A tryptophan on the target, next to a helical patch of proline, phenylalanine and methionine, is the landmark of this site on a TIR domain-containing protein from Clostridia. The binder is a 65-residue minibinder that meets it mainly through helices 1 and 3. All structures and outcomes here are computed predictions, with no assay behind them.

Target sequence: MSMTIFISHKQEDSNSATIVCTELKRLGVSAYLDLLDGDLMLDGEKLTSHIKNRLNSCTDLLVVMSKETQKSWWVPFEIGMASQLDFPIVSYLIDQVSLPEYLSYWPALKKINDLSKYIQAKTNVLNENTIYKKSYNFEKYATKRSQTDAFYKQLKNML

Starting binder, the first baseline: NDFELSDEERREMAKAARFALEYFAEKHPDSEELKELYSEFEKSSKTSPQLMRFFKRLFEILREL

Predicted starting complex, target first:
């Protein structure tokens, strides 16, 4: 499985993001921490370029979500850009926060053990494609969008 | 659930909403849904609940494009 997870987080959440990153690496996944502290460091054009460059270097987006991150203006913009690329997008919730309604479409992870469910959901989709290709000589989920939709279905059923 | 935003946080989120709407409308100039959403956003009072609904609707539109 060729997968690189971009872990987007605020400075306040660096410890939790590091724990998530370490567990993903223990599970055999390439993962990168990326600190996004909003408009204090970037204007709109530079933020766009930054996000584009990061998304070109990874396959999946994981957003660490705290009470302060829910108020961050860059989060919805980053998610919108990743959504346009049909990236798998998940939130990892800390501080007992609830997922904001505008993010309710995307899966929410609440505990470190949910990361193994993330990996299993990815594997299940890959296995379905492999089995289908052997039977019919083409993939069941041939587009990135279809793979991402299948992943969401698998993961949501496990959570 | 909407969550409470300070006036500063709300203003920053409104800036982000405007930026996002302009960016995605430019990327999808044939989307009547984005044009309509941008018009509705500009007319709104941009309260915290309105901003949350704008992002929800924006993401719904983007998933269909």
């Amino acid at each position: 499985m060729s997968m690189t997870i971009f872990i987007s987080h605020k400075q306040e959440d660096s410890n939790s993001a590091t724990i998530v990153c370490t567990e993903l690496k223990r599970l055999g996944v390439s993962a990168y921490l990326d600190l996004l502290d909003g408009d204090l460091m970037l204007d709109g054009e530079k933020l766009t370029s930054h996000i584009k460059n990061r998304l070109n270097s990874c396959t999946d987006l994981l957003v660490v979500m705290s009470k302060e991150t829910q108020k961050s203006w860059w989060v919805p913009f980053e998610i919108g850009m990743a959504s346009q690329l049909d990236f798998p997008i998940v939130s990892y919730l800390i501080d007992q926060v609830s997922l904001p309604e505008y993010l309710s479409y995307w899966p929410a992870l609440k505990k470190i053990n949910d990361l193994s469910k993330y990996i299993q959901a990815k594997t299940n989709v890959l296995n379905e494609n492999t089995i289908y290709k052997k039977s019919y000589n083409f993939e069941k989920y041939a587009t990135k969008r279809s793979q991402t939709d299948a992943f969401y279905k698998q993961l949501k059923n496990m959570l | 659930n909407d969550f409470e935003l300070s006036d500063e946080e709300r203003r920053e989120m409104a800036k982000a909403a405007r930026f996002a709407l302009e960016y995605f409308a430019e990327k999808h100039p044939d989307s009547e849904e984005l044009k309509e959403l941008y018009s509705e956003f500009e007319k709104s009072s941009k309260t915290s609940p309105q901003l949350m609904r704008f992002f929800k609707r924006l993401f719904e539109i983007l998933r269909e494009l």

Round 1 is E12M+F19Q, and its predicted effect on binding is negative. Both replacements sit in helix 1. Met12 rests against target Trp73, which the glutamate only grazed, but Gln19 gives up the phenylalanine's packing on target Gly44 and Phe77. The lost nonpolar contact may outweigh the gain, though neither replacement is tested alone.

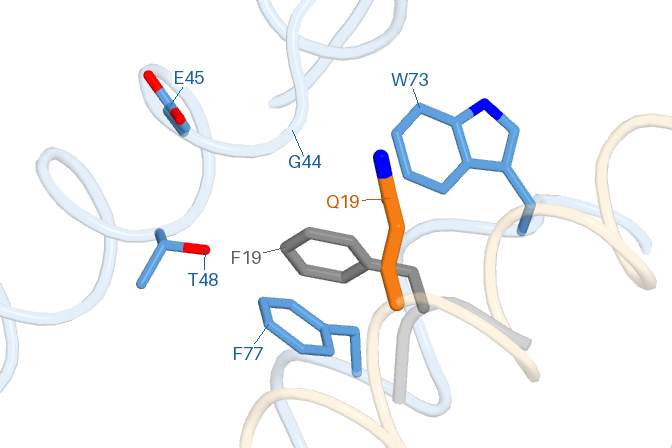
F19Q near target Gly44, Trp73 and Phe77, with the old side chain gray, the new one orange and target residues blue. Each close-up shows one of several predicted models, with close polar atoms joined by dashes; some don't hold up in repeat predictions, and the text doesn't count them.

Round 2 assesses F3Q, whose modelled binding is weaker than the baseline's. In the binder's N-terminal loop, Phe3 lies against target Gln70, Lys71 and Pro100. Glutamine merely brushes Gln70 and Lys71 and loses the proline, suggesting that a flat hydrophobic ring suits this surface better than an amide.

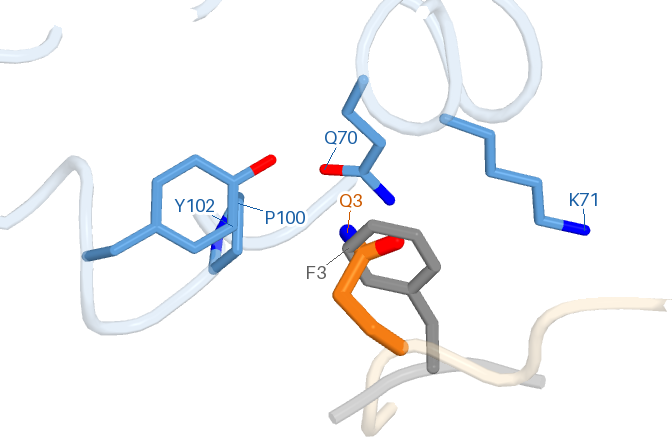
F3Q beside target Gln70, Lys71 and Pro100.

Were the binder to take on M13W, as in round 3, the predicted result would be improved binding. Met13 in helix 1 only skims the target. Tryptophan packs against target Lys71, Ser72, Trp73, Pro76 and Tyr102 and hydrogen-bonds to the Lys71 backbone. The indole's broad face and NH donor apparently outweigh losses elsewhere, including the packing of binder Tyr23 and Phe24 on target Phe77. M13W joins the baseline.

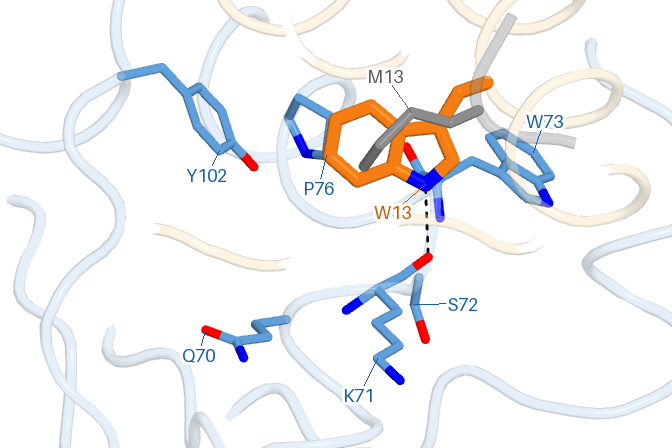
M13W among target Lys71, Ser72, Trp73, Pro76 and Tyr102.

Round 4, W13V vs. the baseline: far weaker in the prediction. Valine keeps just a glancing contact with target Lys71, and the backbone hydrogen bond disappears. Hydrophobicity alone seems insufficient when the side chain is too short to span the site.

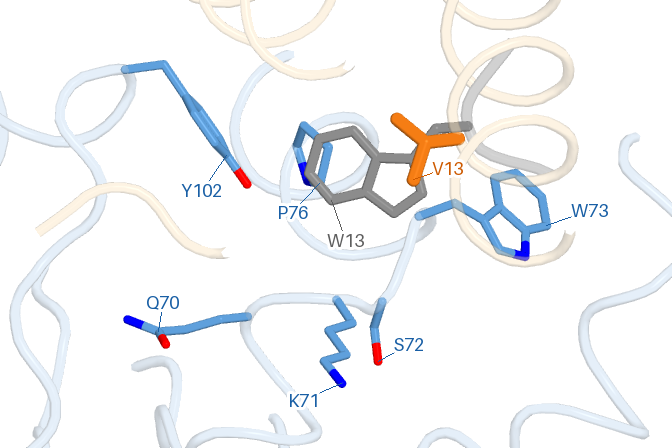
W13V with target Lys71, Trp73, Pro76 and Tyr102.

In round 5, one would expect the L5Q variant to bind more weakly than the baseline. Leu5, in the binder's N-terminal loop, leans on target Lys71, whereas glutamine hardly reaches it. Lysine has a long hydrocarbon stem beneath its charge, and leucine is probably the better partner for it.

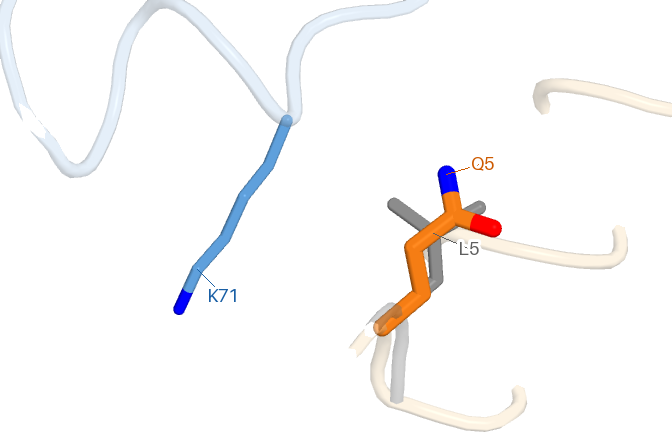
L5Q next to target Lys71.

If you make E9P+R63S, as round 6 does, predicted binding goes down sharply. In the baseline, Glu9 in helix 1 contacts target Lys71, while Arg63 in helix 3 lies against target Tyr105 and has a backbone hydrogen bond with target Arg145. The variant cannot be placed reliably, so its contacts are unknown. Proline could disturb the helix and serine could fall short of the tyrosine, but the two effects cannot be separated.

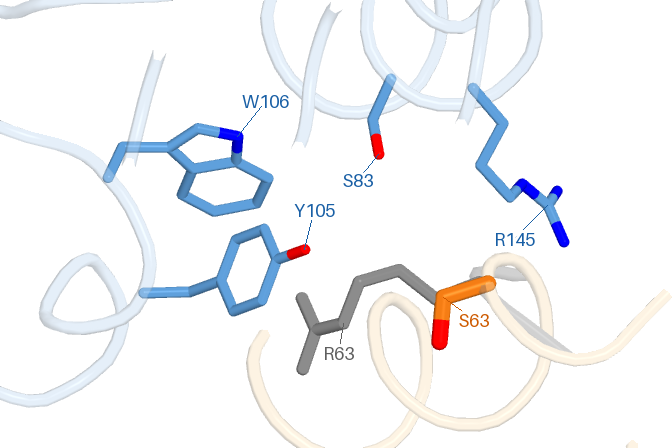
R63S, with the variant laid onto the baseline's pose, near target Tyr105, Trp106 and Arg145.

The computed effect of F59S in round 7 is strongly negative. From helix 3, Phe59 covers target Pro76, Ile79, Gly80, Tyr102 and Trp106. Serine retains only Trp106, and the salt bridge from binder Lys56 to target Glu101 also goes. A small hydroxyl side chain presumably leaves this hydrophobic hollow underfilled.

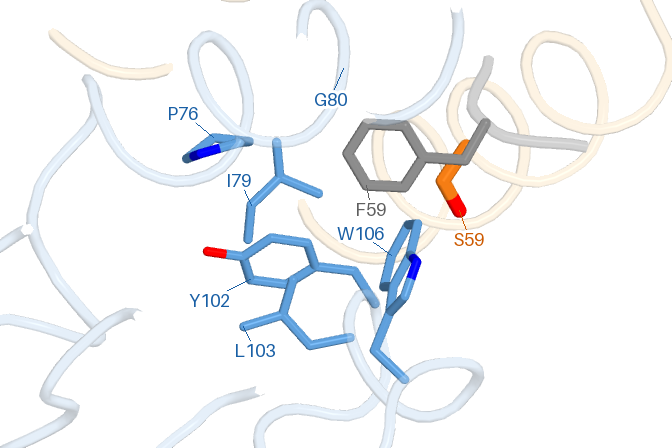
F59S among target Pro76, Ile79, Gly80, Tyr102 and Trp106.

Round 8 looks at L5A+F24Y, and its modelled binding is much weaker than the baseline's. Ala5 loses hold of target Lys71, and nearby binder Phe3 comes off target Pro100. In helix 1, Tyr24 adds hydrogen bonds to the backbone of target Gly80 and Met81 but gives up the phenylalanine's packing on Met81. Round 5 makes the missing leucine a plausible contributor, although the tyrosine may cost something too.

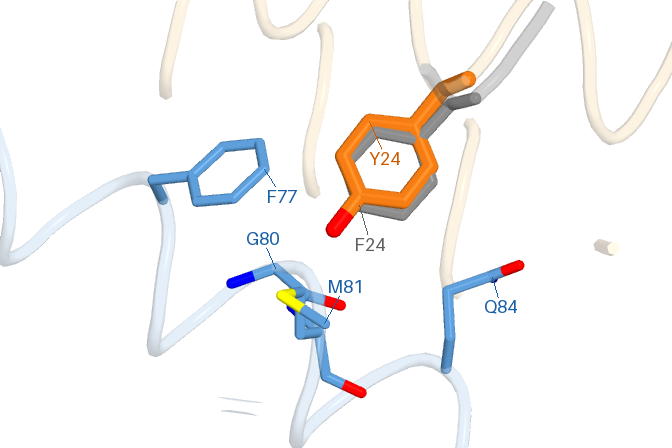
F24Y beside target Gly80, Met81 and Gln84.

Were the binder to carry D2W, the round 9 replacement, the predicted result would be a large loss of binding. Neither aspartate nor tryptophan makes a lasting target contact from this loop position. Contacts elsewhere shift in both directions and do not explain the drop.

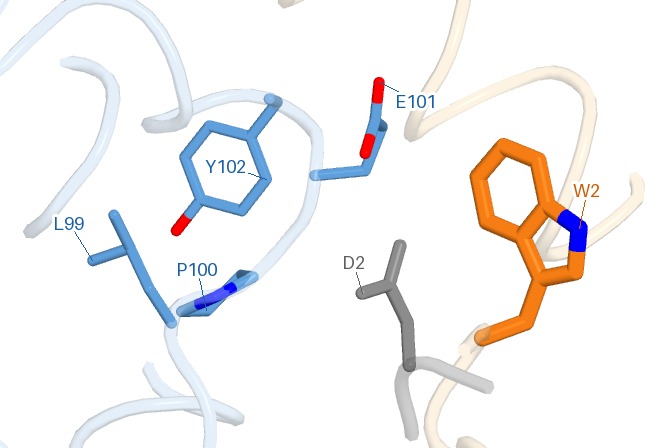
D2W with target Leu99, Pro100, Glu101 and Tyr102.

Round 10, E9V vs. the baseline: much weaker, as modelled. Binder Glu9 sits near the like-charged target Glu68, so removing its charge looks attractive. However, it also packs against target Lys71, which valine scarcely meets. The glutamate's reach, its charge near that lysine or its better fit to a helix may matter more than the repulsion.

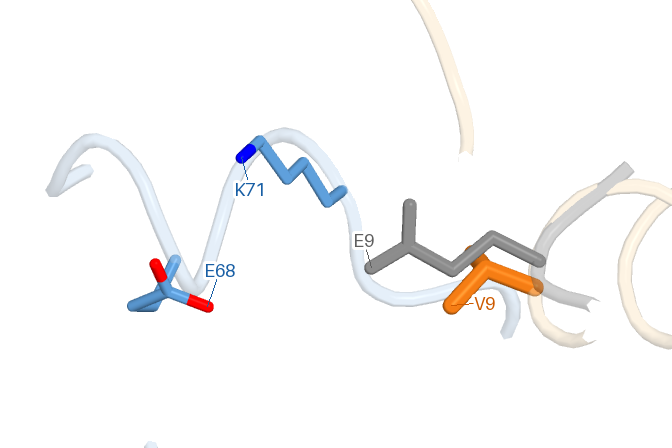
E9V near target Glu68 and Lys71.

In round 11, one would expect the F19K variant to bind more tightly than the baseline. Binder Phe19 contacts target Gly44 and Phe77; lysine keeps Phe77 and trades Gly44 for Leu47. Its stem probably supplies packing that the shorter glutamine of round 1 could not. Its charge may also suit the acidic stretch around target Asp43 and Glu45, though no salt bridge appears. F19K is carried forward with M13W.

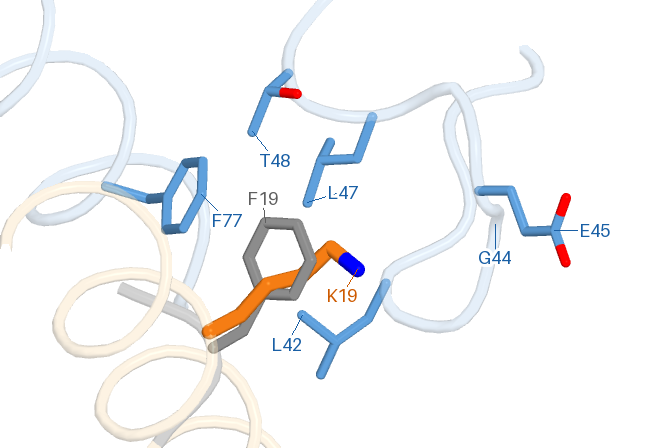
F19K among target Gly44, Glu45, Leu47 and Phe77.

If you make W13T in this new baseline, as in round 12, computed binding falls steeply. Threonine packs only against target Trp73, losing the rest of the indole's contacts and the hydrogen bond to the target's Lys71 backbone. As with valine, a small branched side chain seems unable to fill the space.

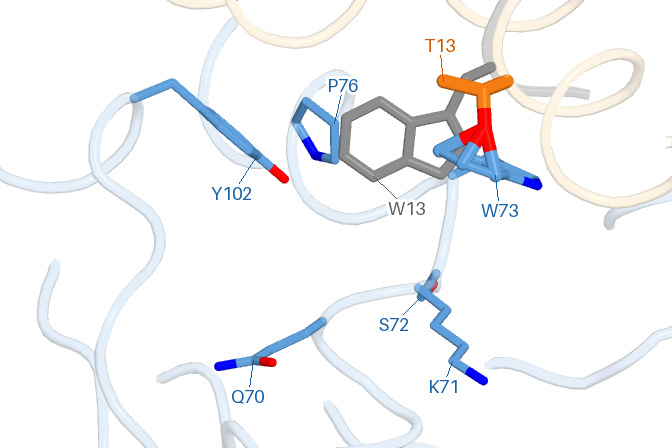
W13T beside target Lys71, Trp73, Pro76 and Tyr102.

The predicted effect of E12F+A16K in round 13 is heavily negative. Binder Glu12 and Ala16, a turn apart on helix 1, both rest on target Trp73 in the baseline. No dependable bound arrangement emerges for the variant. Larger side chains might crowd that tryptophan, but this is conjecture, and neither replacement can be singled out.

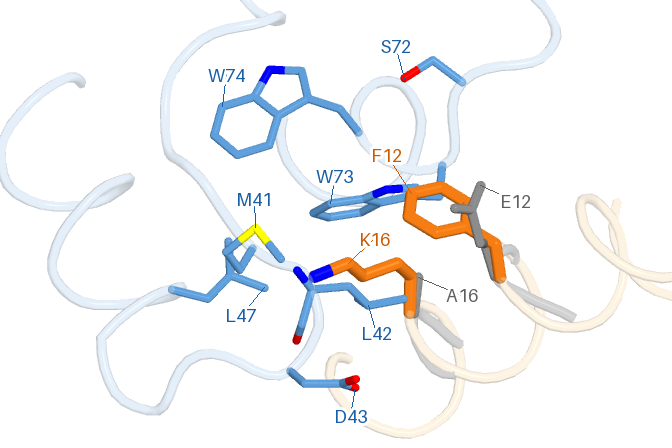
E12F+A16K, laid onto the baseline's pose, near target Leu42, Leu47, Trp73 and Trp74.

Round 14 concerns F55I+L62N, whose computed binding is far weaker than the baseline's. Both positions are in helix 3. Ile55 still meets target Pro76 and Tyr102, as the phenylalanine did, while Asn62 only brushes target Gln84, where leucine packed. Binder Leu65 also loses its backbone hydrogen bond with target Arg145. The missing aromatic ring or asparagine's low helix propensity could each contribute.

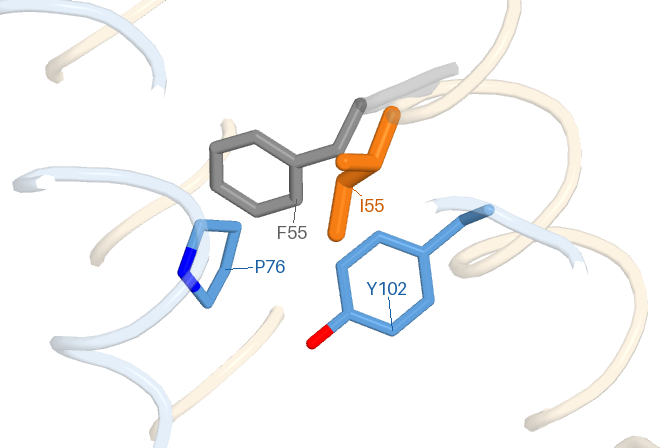
F55I against target Pro76 and Tyr102.

Were the binder to take on A20L+E26K, as in round 15, modelled binding would improve. In helix 1, Leu20 keeps alanine's contact with target Phe77 and extends to Met81. Lys26 forms a salt bridge with target Glu45, where the glutamate had no stable partner. Binder Glu12, Lys15 and Lys19 also settle against target Leu40. Added packing and complementary charge may both help, and the pair enters the baseline together.

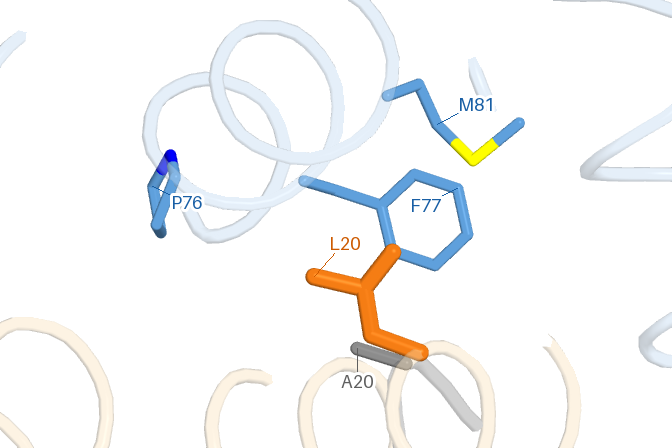
A20L near target Pro76, Phe77 and Met81.

Round 16, W13M+M52Q vs. the baseline: far weaker by prediction. Binder Met13 keeps much of the tryptophan's packing but loses target Tyr102 and the hydrogen bond to target Lys71. In helix 3, Gln52 retains methionine's contact with target Tyr102, adds Glu101 and hydrogen-bonds to the backbone of both. Earlier rounds suggest the lost indole is costly, though the glutamine's own effect is unresolved.

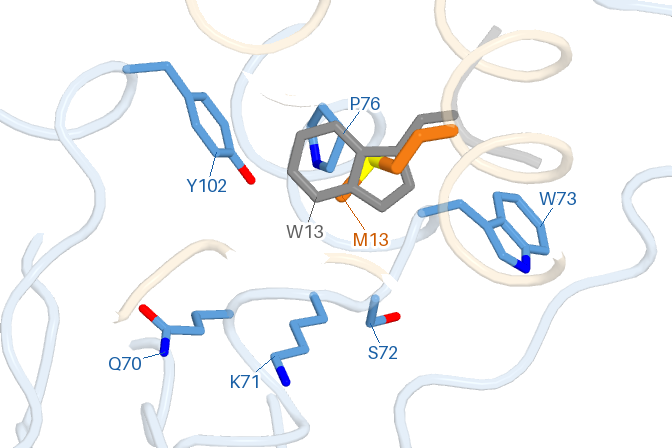
W13M among target Lys71, Ser72, Trp73, Pro76 and Tyr102.

The best design overall carries M13W+F19K+A20L+E26K. It is predicted to bind far better than the start, with a confidently modelled interface.

Final sequence: NDFELSDEERREWAKAARKLLEYFAKKHPDSEELKELYSEFEKSSKTSPQLMRFFKRLFEILREL

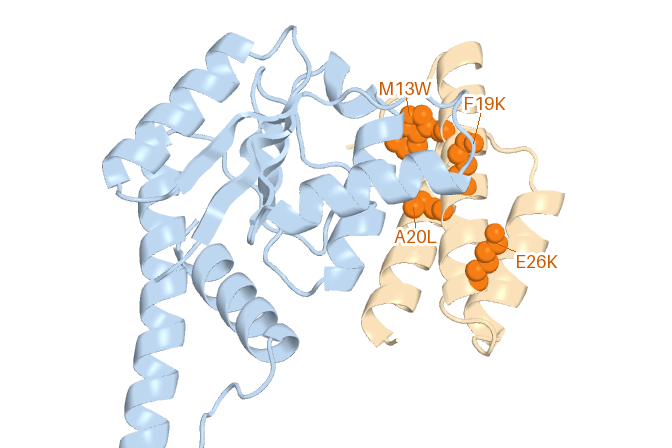
The final complex, with the target pale blue, the binder pale orange and side chains that differ from the start as orange spheres.

For this target, the predictions favor large aromatics around its Pro76 and Tyr102: tryptophan at binder position 13, which also hydrogen-bonds to the target's Lys71 backbone, and phenylalanine at binder position 59. Around target Lys71, they favor keeping binder Phe3, Leu5 and Glu9. Further along helix 1, they prefer lysine at 19 and, as a pair, leucine at 20 and lysine at 26, offering hydrocarbon to target Phe77 and Met81 and positive charge to target Glu45.

On the binder, the predictions argue against shrinking positions 13 or 59, putting glutamine at 3 or 5, or swapping Asp2 for tryptophan. Glu12, Ala16, Phe24, Met52, Phe55, Leu62 and Arg63 change only in losing pairs, so keeping them is prudent, though their individual roles are unsettled. Finally, avoid trading close packing for extra hydrogen bonds, since the variants that do so in rounds 8 and 16 are predicted to bind much more weakly.